# A minibinder against a Sulfolobaceae HEAT repeat protein

A tryptophan, its broad ring set among glutamates and leucines, was the most distinctive residue of our site. It belonged to a HEAT repeat domain-containing protein from Sulfolobaceae.

Our target: MELEDLLKRGEKGKILSMNPREIVPRLIQLLSSNDKDVKHASWEVIQEMIEKGSFNDKETFLSLLCYPDEGSRYRVWNLVPKVLNNMISEGELLSRADCLSQLLKSNNLEVRALAWYQTLPPLLHVLRKIPCSIINYCESIGGEWKELVSESCNEVRKVCSEN

Our starting design, an 85-residue minibinder: DEFERFVKLLEKIVERIQEMKKNKGDRKAIAKILKELREVDRAIRRSVRRARRARRLSRHDRNYIARIDSLREQLADLMADLIDD

The predicted pose of the binder on its target:
């Protein structure tokens, strides 16, 4: 039975019982699928593998930090707090910081707002002043999203002014 | 129990977003729910900070705080799903 069909049917338990090395490359491909249900289900499997320790390939995780699809990259970056100083080091994360910066500068308002609101704050201690040169991308967020991100923008401004 | 109350508030927010995704709800309605989430998050951060300074974080409280963190991750995933829509 095709992995994609199992994902569409929500058979995550069956997929999780498979050998990760055999299915992870295909799951990663599906993180850019045009079928949103497949894309999201693929991520749910990968995330659970990481949380359970059955996905422990550091180099593959590091490459996902720069995954081309913005939505999937956002999901990977949100998982970093769980793996930092365990699977990956702060130096390895810092060498990939530009890939987070691209989310923080995204033309997609929802991606940009959620990156500033959810993704960046737990990582400020590692990324230091990387957001400082692009803080205008937070402060330019308006409308209904403005209140969501305003605390994050202020926190970053405070960190940047402490030098 | 203050931390239990926060967990229940976050669970309701998760449920509302899940139902709106299933029914293809208005994205502006989700932004309003996120505004409520921001206020709950602020209250949680204040309560954790206060409890840490008072050294009054029991194992019971730490279990609820772990659940809060799990719910925040679930919310982040739900938000990412909206990005793709």
């Amino acid at each position: 039975m095709e992995l994609e069909d199992l994902l569409k049917r929500g058979e995550k338990g069956k997929i999780l019982s498979m050998n990760p090395r055999e299915i992870v490359p295909r799951l990663i491909q599906l993180l850019s699928s045009n079928d949103k249900d497949v894309k999201h289900a693929s991520w749910e499997v990968i995330q659970e593998m990481i949380e359970k320790g059955s996905f422990n390939d550091k180099e593959t995780f590091l490459s996902l930090l720069c995954y081309p699809d913005e939505g999937s990259r956002y999901r990977v970056w949100n998982l970093v707090p769980k793996v930092l100083n365990n699977m990956i080091s702060e130096g390895e994360l810092l060498s990939r910081a530009d890939c987070l910066s691209q989310l923080l500068k995204s033309n997609n308002l929802e991606v940009r707002a959620l990156a500033w609101y959810q993704t960046l704050p737990p990582l400020l201690h590692v990324l230091r002043k990387i957001p400082c040169s692009i803080i205008n991308y937070c402060e330019s967020i308006g409308g209904e999203w403005k209140e969501l991100v305003s605390e994050s923008c202020n926190e970053v401004r405070k960190v940047c002014s402490e030098n | 129990d203050e931390f239990e109350r926060f967990v229940k508030l976050l669970e309701k927010i998760v449920e509302r977003i899940q139902e709106m995704k299933k029914n293809k709800g208005d994205r502006k309605a989700i932004a309003k729910i996120l505004k409520e989430l921001r206020e709950v998050d602020r209250a949680i951060r204040r309560s954790v900070r206060r409890a840490r300074r008072a050294r009054r974080l029991s194992r019971h409280d730490r279990n609820y705080i772990a659940r809060i963190d799990s719910l925040r991750e679930q919310l982040a995933d739900l938000m990412a799903d909206l990005i793709d829509d």

Every structure and every effect on binding here was computed rather than measured.

At the outset, the binder's second helix laid Leu34 against that tryptophan, the target's Trp145. Its third helix set Ile83 against target Tyr74, Val111 and Leu114, and paired Asp81 and Asp84 with target Arg75. A script chose the substitutions, all in the binder, and each variant was compared with its parent, the best design up to then.

## The third helix and position 38

We began with Lys28→Arg/Glu73→Phe/Asp81→Glu, and no net change in predicted binding followed. Phe73 traded a salt bridge with target Lys82 for packing, and removed an acid from beside target Glu51. Position 81 lost its bridge to target Arg75, so gains and losses may have cancelled. We kept the parent.

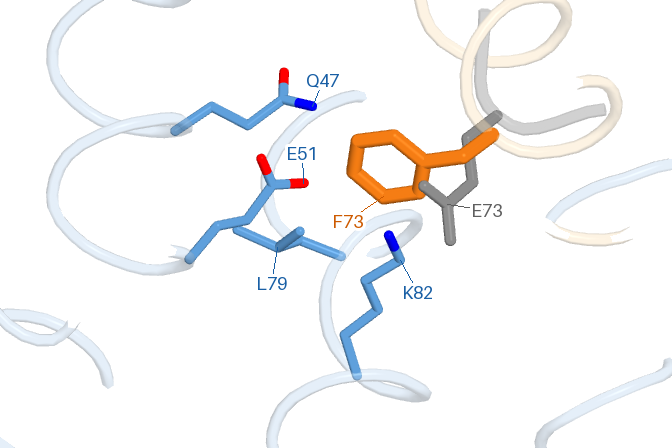
Glu73→Phe, with the old side chain gray, the new one orange, and target Gln47, Glu51, Leu79 and Lys82 blue. In every panel, a dashed line is a polar contact in that particular model; the discussion ignores those that don't recur across predictions.

For Asp41→Leu/Arg42→His/Arg72→Asp/Ile83→His, predicted affinity declined steeply. This variant could not be placed reliably on the target. Of the replaced residues, only Ile83 had been well packed, so a polar histidine in its largely hydrophobic niche was the likeliest cause.

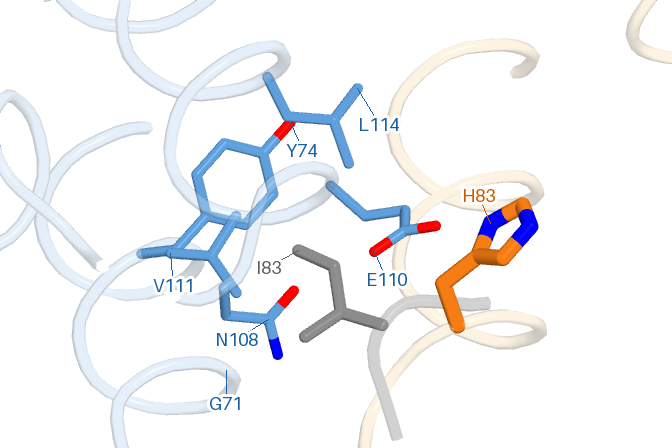
Ile83→His, with target Tyr74, Glu110, Val111 and Leu114.

The modelled effect of Arg38→Lys was neutral. From the second helix, arginine had hydrogen-bonded to the target's Ser150 and Glu147 backbone, whereas lysine only grazed target Leu148. Those bonds were perhaps dispensable, or offset by new packing of binder Met79 against target Tyr117.

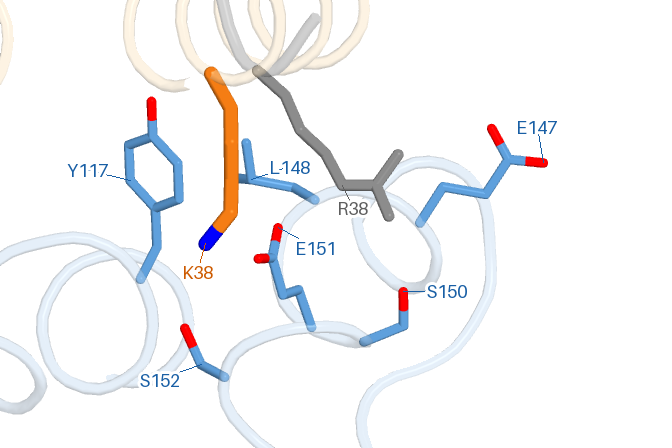
Arg38→Lys, with target Tyr117, Glu147, Leu148 and Ser150.

Asp81→Asn was likewise predicted to be affinity-neutral. The amide kept its contacts with target His40 and replaced the salt bridge to target Arg75 with a hydrogen bond, suggesting that a full charge was unnecessary.

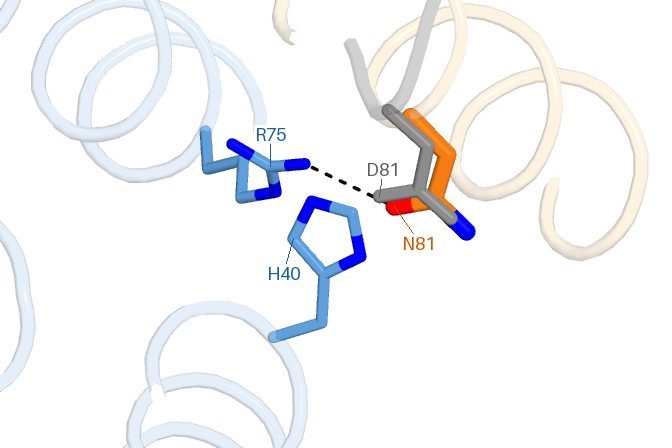
Asp81→Asn, with target His40 and Arg75.

Next came Arg38→Gln/Arg72→Thr/Ile83→Met, and predicted binding was impaired. Gln38 preserved much of the arginine's contact, and position 72 stayed marginal. Met83, however, lost the target's Tyr74, Val111 and Leu114, retaining only Glu110. Isoleucine's branched shape may have mattered along with its hydrophobicity.

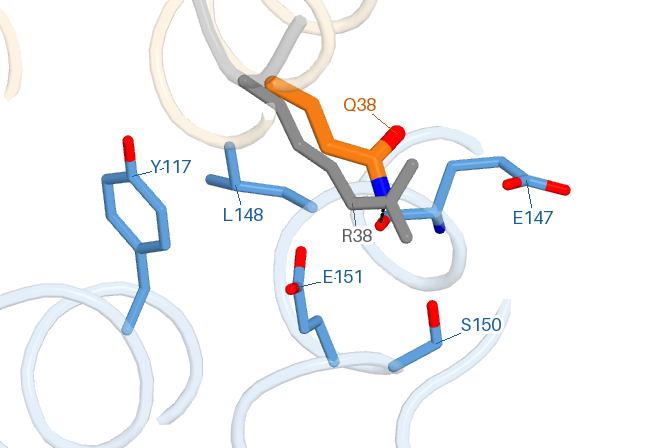
Arg38→Gln, with target Glu147, Leu148 and Ser150.

For Ala31→Gly/Asp77→Arg/Asp84→Gln, computed affinity held steady. Gly31 and Arg77 made little contact, and position 84 left its salt bridges with target Lys39 and Arg75 to lie against target Glu110. Those bridges were apparently not essential.

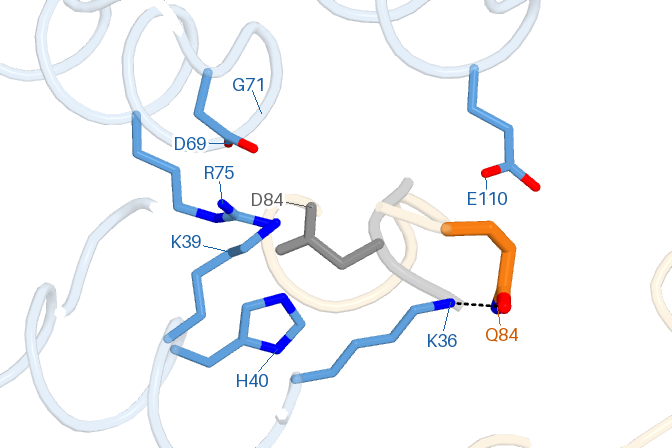
Asp84→Gln, with target Lys39, His40, Arg75 and Glu110.

The predicted effect of Arg72→Ile/Met79→Ala/Ala80→Ser/Asp81→Tyr was negative. No dependable structure emerged, leaving us only the old contacts: Met79 had rested on target Leu114, and Ala80 against target Tyr74 and Arg75. Lost packing or crowding by the new tyrosine could each have contributed.

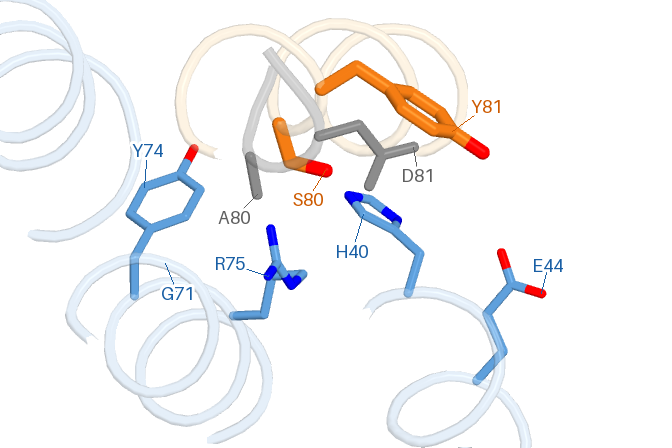
Ala80→Ser/Asp81→Tyr, with target His40, Tyr74 and Arg75.

Arg38→Lys/Ala76→Thr/Asp77→Asn was predicted to be strongly affinity-enhancing, and became the parent. This time Lys38 lay against target Tyr117 and formed a salt bridge with target Glu151. Thr76 met target Asn78, where alanine had met Gln118, and Asn77 turned a glancing contact with target Gln47 into a hydrogen bond. Since Lys38 alone had been neutral, the gain seemed to need one or both third-helix substitutions, possibly in concert with it.

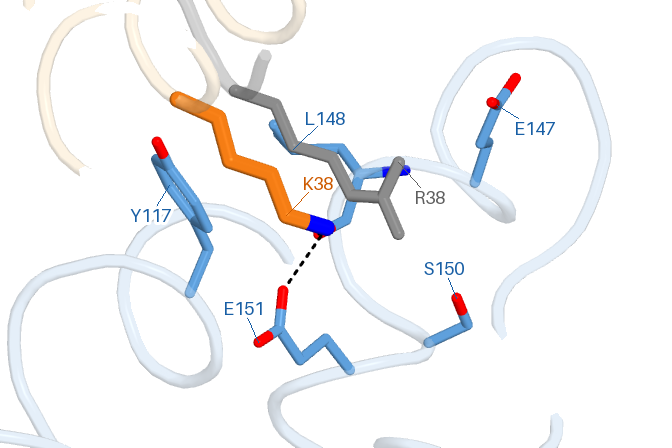
Arg38→Lys, with target Tyr117, Leu148 and Glu151.

## The tryptophan patch and the binder's C-terminus

We then had Lys28→Ala/Ala31→Val/Lys35→Leu/Met79→Leu, and predicted binding was enhanced. Val31 offered more hydrocarbon to target Glu144 and Trp145. Leu35 gave up a salt bridge with target Glu147 but reached target Leu148, while Leu79 lost methionine's contact with target Leu114. Better nonpolar cover around the tryptophan was a plausible explanation, though nothing isolated it. All four substitutions went forward.

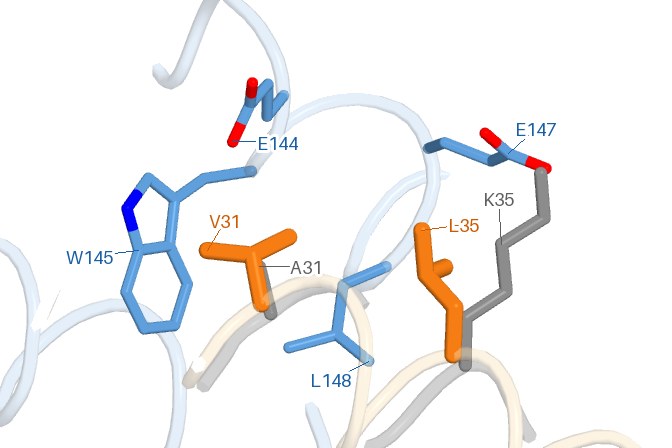
Lys35→Leu/Ala31→Val, with target Glu144, Trp145, Glu147 and Leu148.

For Val31→Lys/Leu79→Arg/Ile83→Thr/Asp85→Met, modelled affinity fell sharply. The binding arrangement was uncertain, but charged or polar groups had replaced both the valine beside target Trp145 and the isoleucine beside target Tyr74, probably undermining both helices' packing.

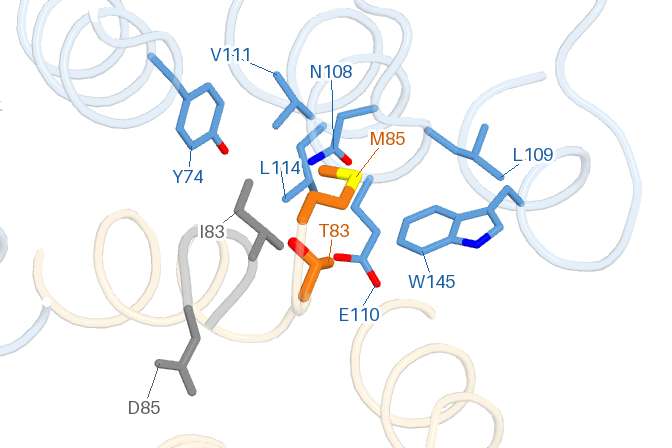
Asp85→Met/Ile83→Thr, laid onto the parent's pose, with target Tyr74, Glu110, Val111 and Leu114.

The computed effect of Glu73→Val/Leu78→Val/Asp85→Arg was strongly negative. Val73 lost polar bonds to target Gln47 and Lys82, although Arg85 gained a salt bridge with target Glu70. Position 78 made no lasting target contact either way. The contacts did not readily explain so large a drop; valine's poor fit in helices may have contributed.

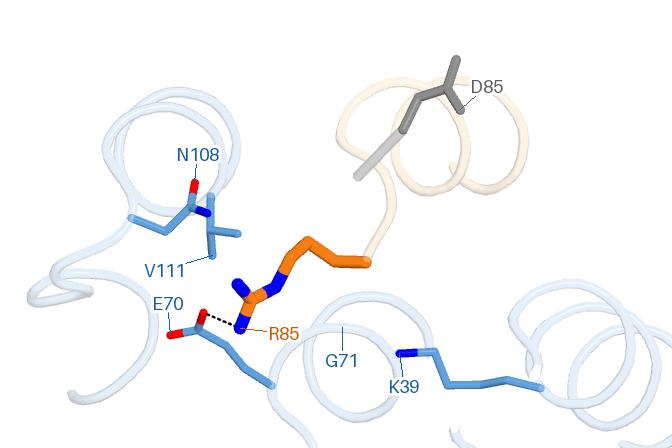
Asp85→Arg, with the parent laid onto the new pose, and target Lys39, Glu70 and Gly71.

## The charged edges

Ala28→Arg/Arg42→Tyr/Glu73→Lys/Asp81→Glu was predicted to be affinity-reducing. Lys73 paired with target Glu51 but abandoned target Gln47 and Lys82, and position 81 lost its bridge to target Arg75. Arg28's packing against target Glu144 and Tyr42's hydrogen bond to target Glu151 evidently did not compensate.

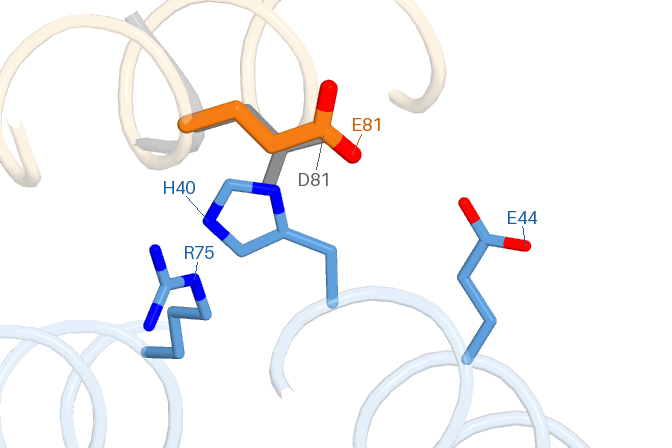
Asp81→Glu, with target His40, Glu44 and Arg75.

The next variant carried Val31→Leu/Lys38→Arg/Glu73→Ser/Asn77→Arg, with no net effect on predicted binding. Leu31 extended to target Leu148, and Arg38 switched its salt bridge from target Glu151 to Glu147. Ser73 hydrogen-bonded to target Lys82, and position 77 exchanged target Gln47 for Glu44. These looked like even trades, and the parent stayed.

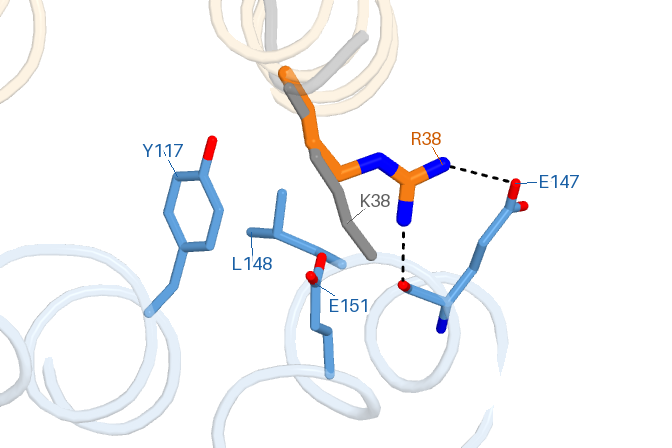
Lys38→Arg, with target Tyr117, Glu147, Leu148 and Glu151.

For Asp81→Lys, expected affinity declined. Lysine found a salt bridge with target Glu44 but lost target His40 and Arg75. Remember that asparagine had been tolerated here: the trouble was probably a positive charge near that arginine, or leaving the histidine, more than simply losing the acid.

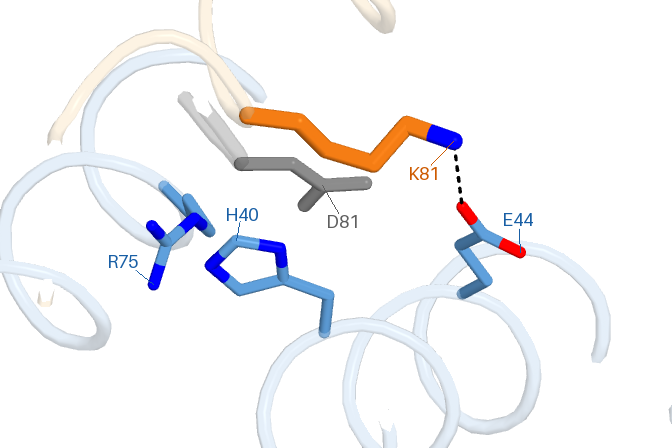
Asp81→Lys, with target His40, Glu44 and Arg75.

The predicted effect of Ala28→Glu was neutral. Both side chains merely brushed target Glu144, presumably too lightly for charge to matter.

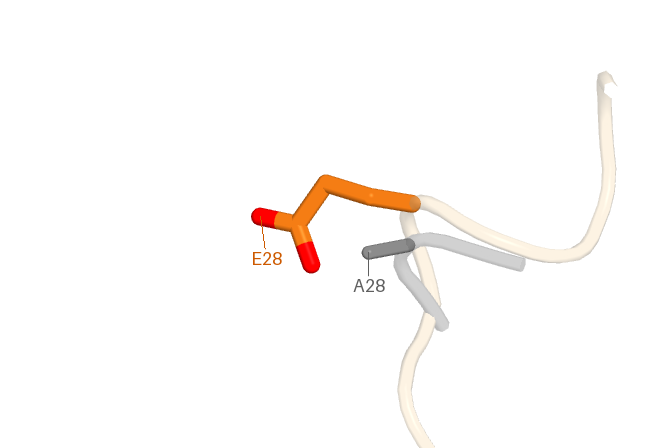
Ala28→Glu, with no target residue near enough to draw.

## The interface's middle and its surroundings

Asp69→Ser was predicted to be affinity-enhancing, and gave us a new parent. Neither side chain held a steady contact with the target, so the effect seemed indirect. Binder Asp41 and Arg72 gained hydrogen bonds to target Tyr117 and Gln118 respectively, while binder Lys38 settled against target Leu148 and lost its bridge to Glu151. Removing the acid may have freed nearby Arg72.

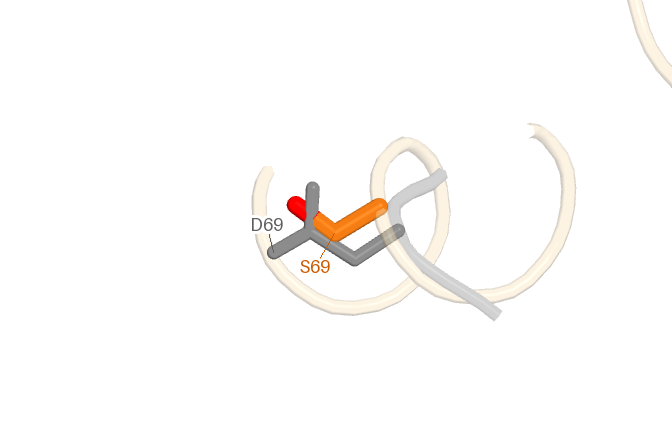
Asp69→Ser, with no target residue close enough to show.

With Lys38→Arg/Arg42→Ala/Glu73→Lys, modelled binding was impaired. Ala42 lost a salt bridge to target Glu151, which Arg38 took over, and Lys73 again swapped target Lys82 for Glu51. The hydrogen bonds to target Tyr117 and Gln118 also vanished, though we could not assign the loss to any one substitution.

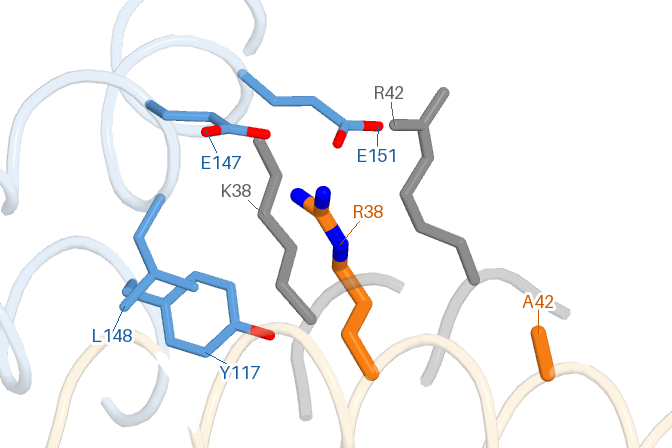
Lys38→Arg/Arg42→Ala, with target Tyr117, Glu147, Leu148 and Glu151.

## The whole interface

The best design carried Lys28→Ala/Ala31→Val/Lys35→Leu/Arg38→Lys/Asp69→Ser/Ala76→Thr/Asp77→Asn/Met79→Leu. It was predicted to bind far better than the start, through a confidently modelled interface.

Its sequence: DEFERFVKLLEKIVERIQEMKKNKGDRAAIVKILLELKEVDRAIRRSVRRARRARRLSRHDRNYIARISSLREQLTNLLADLIDD

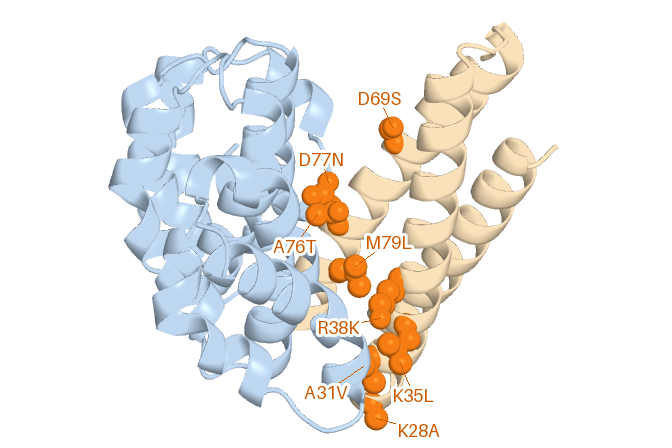
The final complex, with the target pale blue, the binder pale orange, and side chains that differ from the start as orange spheres.

So what did this target want? The predictions favored two nonpolar anchors: binder Val31, Leu34 and Leu35 over target Trp145 and Leu148, and a small Ala80 with a branched Ile83 beside target Tyr74.

Around these they favored polar partners: binder Lys38 and Asp41 at target Tyr117, Arg42 at target Glu151, Arg72 and Thr76 at target Gln118, and Asn77 at target Gln47. They preferred serine to aspartate at binder position 69, and accepted an acid or an amide at 81 and 84.

They disfavored lysine at binder position 81. Every variant that replaced Ile83, or put lysine or valine at 73, also fared worse, although those substitutions always came with others. And a new salt bridge, especially one that displaced existing contacts, was no assurance of better predicted binding.